User: The target is hydrogenase expression/formation protein, from bacteria.

Target sequence: MTNISTEEQFGGIEYAGSESPRIDLHAIYDDYENSIVVLGVGNILLTDEGLGVHVVEDLKANYTFTPQISLIDGGTMGMELLTYMRGMKKILLIDAVNGGEAPGTIYEFPHRELEQYFTDHISVHEVGMQDILRIRAIQENPLEDAIVIGVEPESLDVGFEPSAPVQKALPEVKERVLRVLRGWGVQIEPK

Starting binder: MTEEEKIKKFAELLNGLYVQAKYGTDEQIKEFKKIVEKYRPDVLQELIDEMFEFVLEKWEKRKR

Model: Every structure and outcome here is a computed prediction, with no binding measurements behind it.

User: A11D/F32M/I35K: good idea or bad idea for binding?

Model: Bad idea; predicted binding drops sharply, and no reliable pose emerges. The binder's Ala11 rests against the target's Leu45 and Leu46, with a backbone hydrogen bond to Asn43, while binder Phe32 and Ile35 both touch target Pro21. Charges probably suit these greasy spots poorly, though no substitution is isolated.

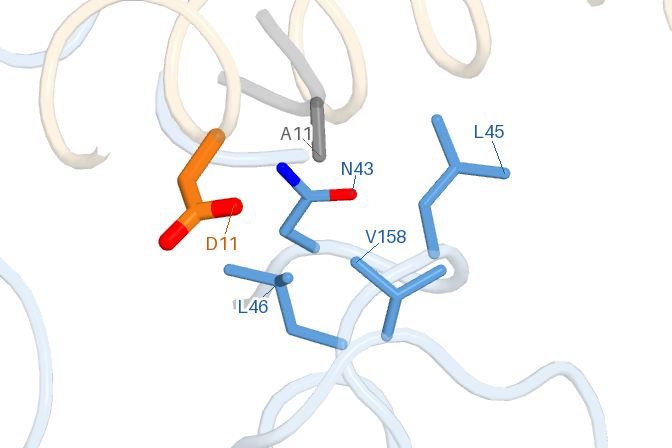
A11D overlaid on the starting pose, with the old side chain gray, the new one orange, and target Asn43, Leu45, Leu46 and Val158 blue. These views use one predicted model apiece and draw its polar contacts as dashes; only those that persist from model to model count as bonds in the text.

User: How should E4K/I7L rank against the running best?

Model: About level in predicted binding, so the starting design stays. Binder Lys4 turns a like-charge encounter with target Asp157 into a salt bridge, but Leu7 only grazes target Val158, where isoleucine sat snugly. The pose also shifts, so gains and losses may cancel.

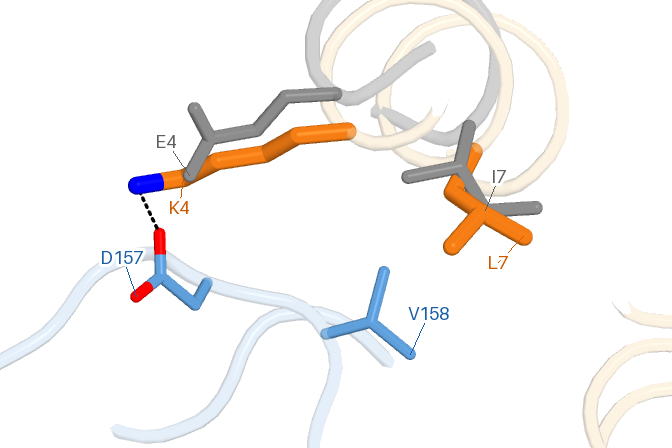
E4K/I7L beside target Asp157 and Val158.

User: Describe the binding consequence of E4K/I7L/Y39L.

Model: Decline, predicted to be steep, with no dependable pose. Only Y39L separates this from the previous step, which implicates the binder's Tyr39. Its ring lies against target Tyr15, and it hydrogen-bonds to the backbone of target Ala16, which a leucine side chain cannot do.

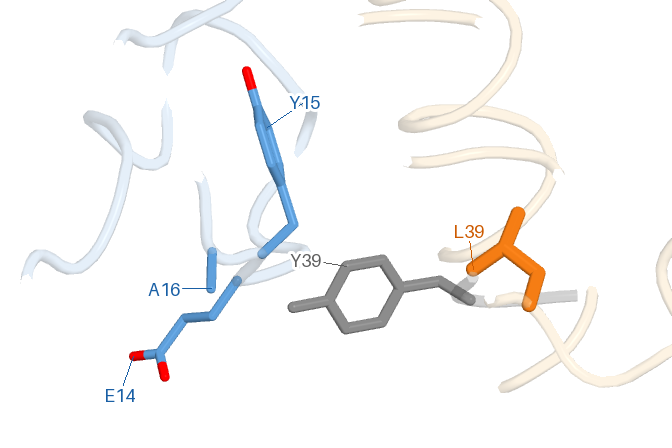
Y39L overlaid on the earlier pose, near target Glu14, Tyr15 and Ala16.

User: Any binding penalty from E12K/V19F/I35T?

Model: None; it's a predicted bonus, and this becomes the running best. Binder Val19 hardly reaches target Met77, whereas Phe19 lies against both Met77 and Leu81, plausibly filling a hydrophobic patch. Binder residue 12 moves from target Ile13 to Gly11 and Leu46, and residue 35 from Pro21 to Tyr15. Binder Lys8 also gains a hydrogen bond to the target's Leu156 backbone. The credit belongs to the set.

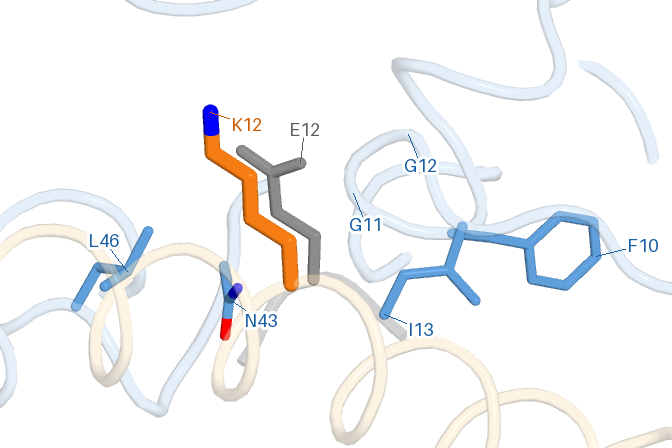
E12K among target Phe10, Gly11, Ile13 and Leu46.

User: Does Y39Q/E50R/F54Y strengthen binding?

Model: No, predicted binding gets much weaker, without a trustworthy pose. Binder Tyr39 now touches target Ile13 and hydrogen-bonds to the Glu14 backbone, so losing its ring may hurt again. Binder Glu50 and Phe54 flank target Phe160, with Phe54 also against Ile44 and Leu45, a nonpolar setting that may disfavor a hydroxyl.

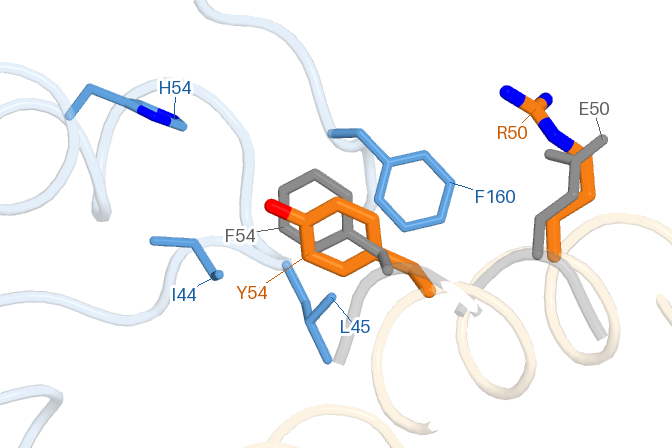
F54Y and E50R near target Ile44, Leu45, His54 and Phe160.

User: Is K9N/Y39S/V55A a good idea or a bad one?

Model: A bad one; expected binding falls far, and the pose becomes uncertain. All three binder side chains shrink: Lys9 against target Gly11 and Ile13, Tyr39 against Ile13, and Val55 against Leu45. Lost packing is a likely cause, and serine is another Tyr39 replacement in a variant that fares badly.

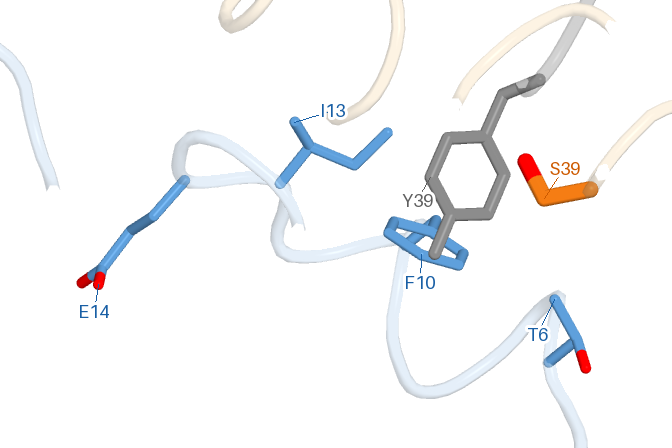
Y39S near target Thr6, Phe10, Ile13 and Glu14.

User: Where does E4K/I29V rank against the running best?

Model: Above it in predicted binding, so both substitutions carry forward. Binder Lys4 replaces repulsion from target Asp157 with a salt bridge and close packing, and binder Ala11 regains a contact with target Leu46 lost in step 4. Binder position 29 makes no lasting target contact either way. The charge reversal is the likelier contributor, although it brings no net gain alongside I7L in step 2.

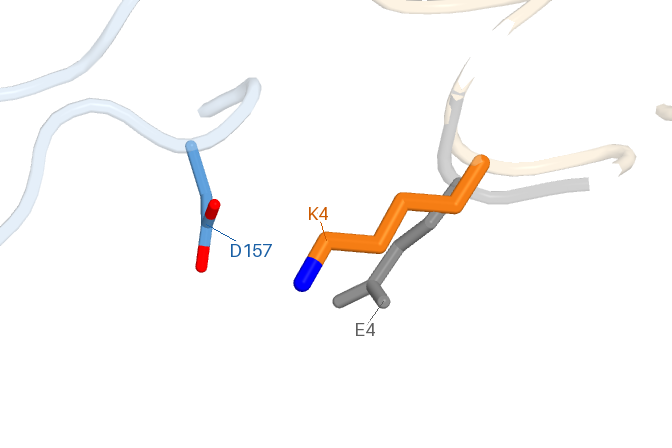
E4K beside target Asp157.

User: What does A11W/L13F/E31R do to binding?

Model: Decline, a large one by prediction, leaving no credible pose. Binder Leu13 only brushes the target around Phe10, and Glu31 has no stable contact. Ala11, however, fits closely against target Leu45 and Leu46, so I suspect tryptophan is too bulky there.

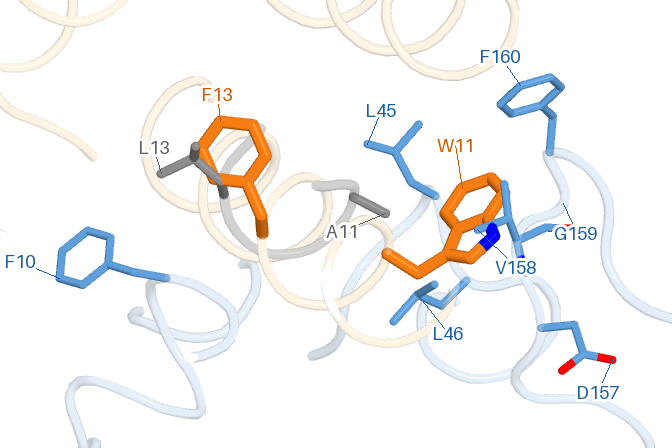
A11W/L13F overlaid on the earlier pose, near target Phe10, Leu45, Leu46 and Val158.

User: Is there a binding penalty from I7L/L47V/F54M?

Model: None; the prediction improves, making this the running best. Binder Leu7 keeps target Val158, Val47 gives up Val158 but keeps Phe160, and Met54 touches Ile44, Leu45 and Phe160 as phenylalanine does. Elsewhere, binder Asn15 trades packing for a hydrogen bond with target Asn43, and Tyr18 reaches target Gly75. Flexible methionine may let the helices settle better, but the contacts single out no substitution.

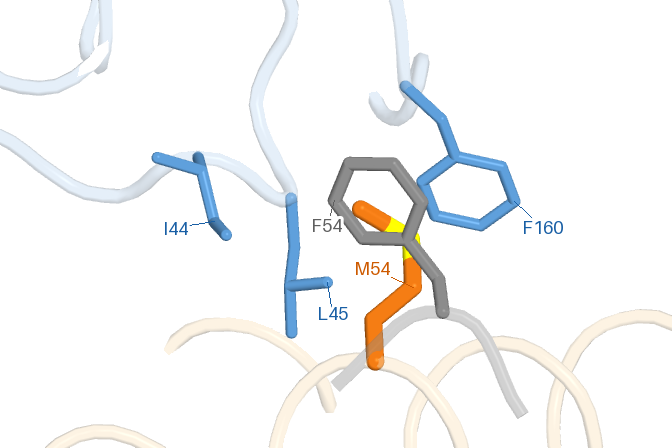
F54M against target Ile44, Leu45 and Phe160.

User: Does K8E/F19I/Q20V make the binder hold more tightly?

Model: No, modelled binding is far weaker, and no convincing pose remains. Binder Lys8 hydrogen-bonds to the target's Leu156 backbone, next to Asp157, which could repel a glutamate. Isoleucine probably covers less of target Ile23, Met77 and Leu81 than binder Phe19 does. Binder Gln20 only skims target Pro21 and Arg22, so it seems less important.

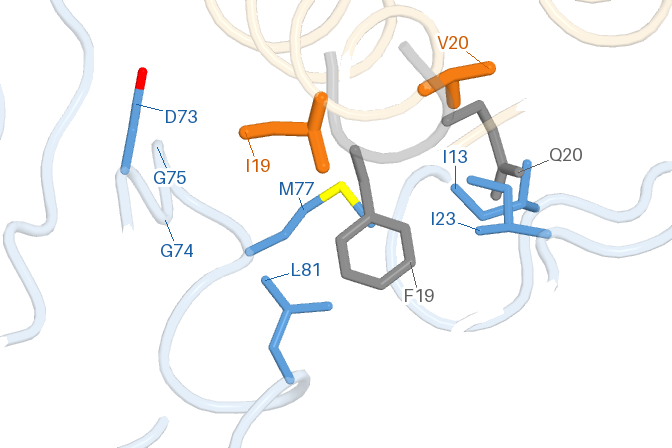
F19I/Q20V near target Ile23, Met77 and Leu81.

User: K9I/Q28E/M54Y: good or bad for binding?

Model: Bad; predicted binding drops a long way. Binder residue 9 loses target Phe10, and residue 28 loosens its contact with target Arg22. Binder Tyr54 keeps the same partners as methionine, but Val47 loses target Phe160, Lys12 loses Leu46 and Tyr18 loses Gly75. The larger, more polar side chain may unsettle the surrounding fit, though its share is unclear.

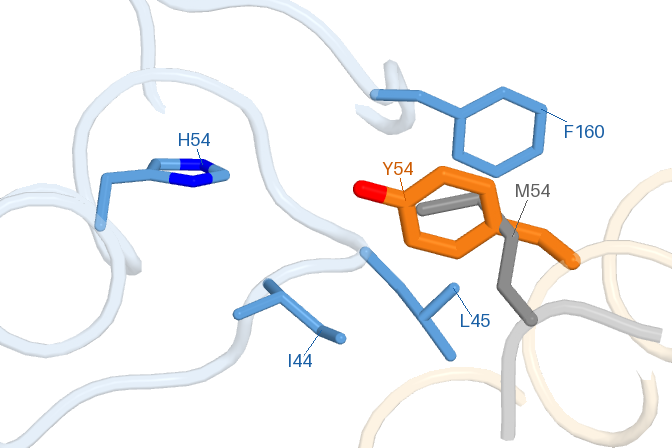
M54Y near target Ile44, Leu45, His54 and Phe160.

User: How does A11K/F19H compare with the running best?

Model: Far below it in the prediction, with no reliable placement. A long, charged lysine replaces the binder's small Ala11 beside target Leu45 and Leu46. Histidine keeps a ring at binder position 19 but brings polarity to target Ile23, Met77 and Leu81. Either mismatch could be responsible.

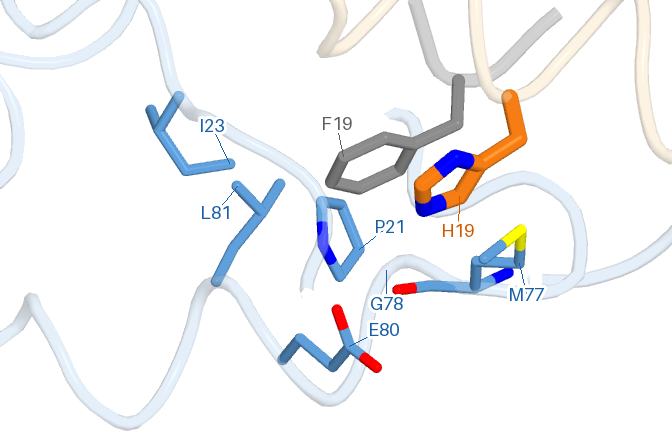
F19H overlaid on the earlier pose, near target Ile23, Met77, Glu80 and Leu81.

User: A verdict on the binding effect of L7F/L14N/T25M?

Model: Decline, computed to be large, and the pose is unresolved. Binder Leu14 leans on target Leu45, a hydrophobic contact that asparagine would probably weaken. Phenylalanine at binder position 7 might crowd target Val158, while Thr25, in a binder loop, scarcely meets target Asp24.

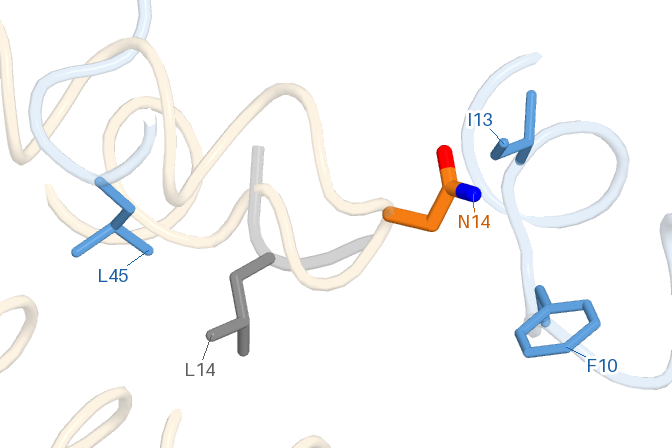
L14N overlaid on the earlier pose, near target Phe10, Ile13 and Leu45.

User: Does F19I/V36A/M54Y carry a binding penalty?

Model: Yes, a predicted penalty, with a shifted pose. Binder Ile19 keeps target Ile23 and Met77 but misses Leu81, which binder Tyr23 also loses. With Tyr54 present, the binder again loses Val47's contact with target Phe160 and Tyr18's with Gly75. Binder position 36 stays clear of the target. New hydrogen bonds to the backbone of target Thr76 and Arg22 apparently don't compensate.

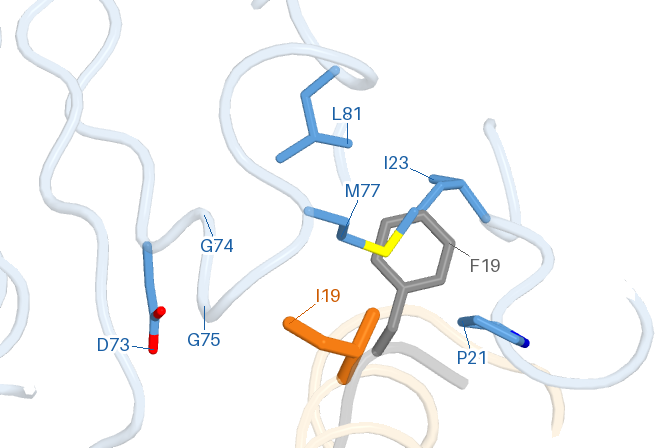
F19I near target Ile23, Met77 and Leu81.

User: Does K4A/F32R/V47A strengthen binding?

Model: No, binding is predicted to weaken. Binder Ala4 gives up the salt bridge to target Asp157, and Ala47 only just reaches target Phe160. Binder Arg32 loses phenylalanine's faint contact with target Ala16. The two truncations look the likelier causes, since they remove firmer interactions.

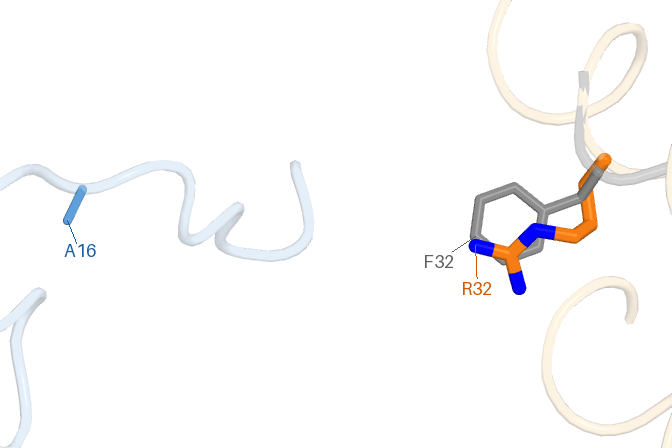
F32R near target Ala16.

User: Which design is best overall, and what does this target want?

Model: The design from step 9, carrying E4K/L47V/F54M/I7L with I29V and E12K/V19F/I35T. It has a confident modelled interface and is predicted to bind far better than the start.

Final binder: MTEKEKLKKFAKLLNGLYFQAKYGTDEQVKEFKKTVEKYRPDVLQEVIDEMFEMVLEKWEKRKR

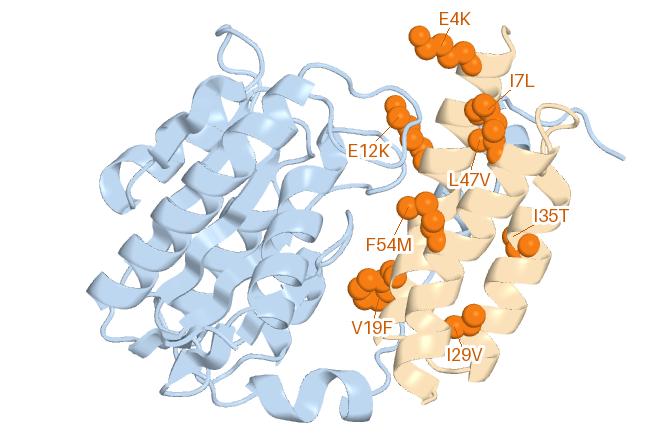
The final complex, with the target pale blue, the binder pale orange and side chains that differ from the start as orange spheres.

The predictions favor hydrophobic cover for the target's Ile44, Leu45, Leu46, Val158 and Phe160, supplied by binder Leu7, Ala11, Leu14, Val47, Met51, Met54 and Val55. They favor a small residue at binder position 11, methionine or phenylalanine at 54, and a large nonpolar ring at 19 to span target Ile23, Met77 and Leu81. Tyrosine at binder position 39, which finishes against target Phe10, has the most direct support.

Around this core, the modelled interface pairs positive binder residues with target acids: Lys4 with Asp157, Lys22 and Lys58 with Asp73, and Arg62 with Asp24. Binder Asn15 hydrogen-bonds to target Asn43 and Thr76, and Tyr18 and Tyr23 to Asp73, though none of these three is varied.

The predictions argue against replacing binder Tyr39. More tentatively, since these substitutions come in groups, they disfavor bulk or charge at binder position 11, smaller or polar residues at 19, asparagine at 14, tyrosine at 54, and acids facing target Asp157.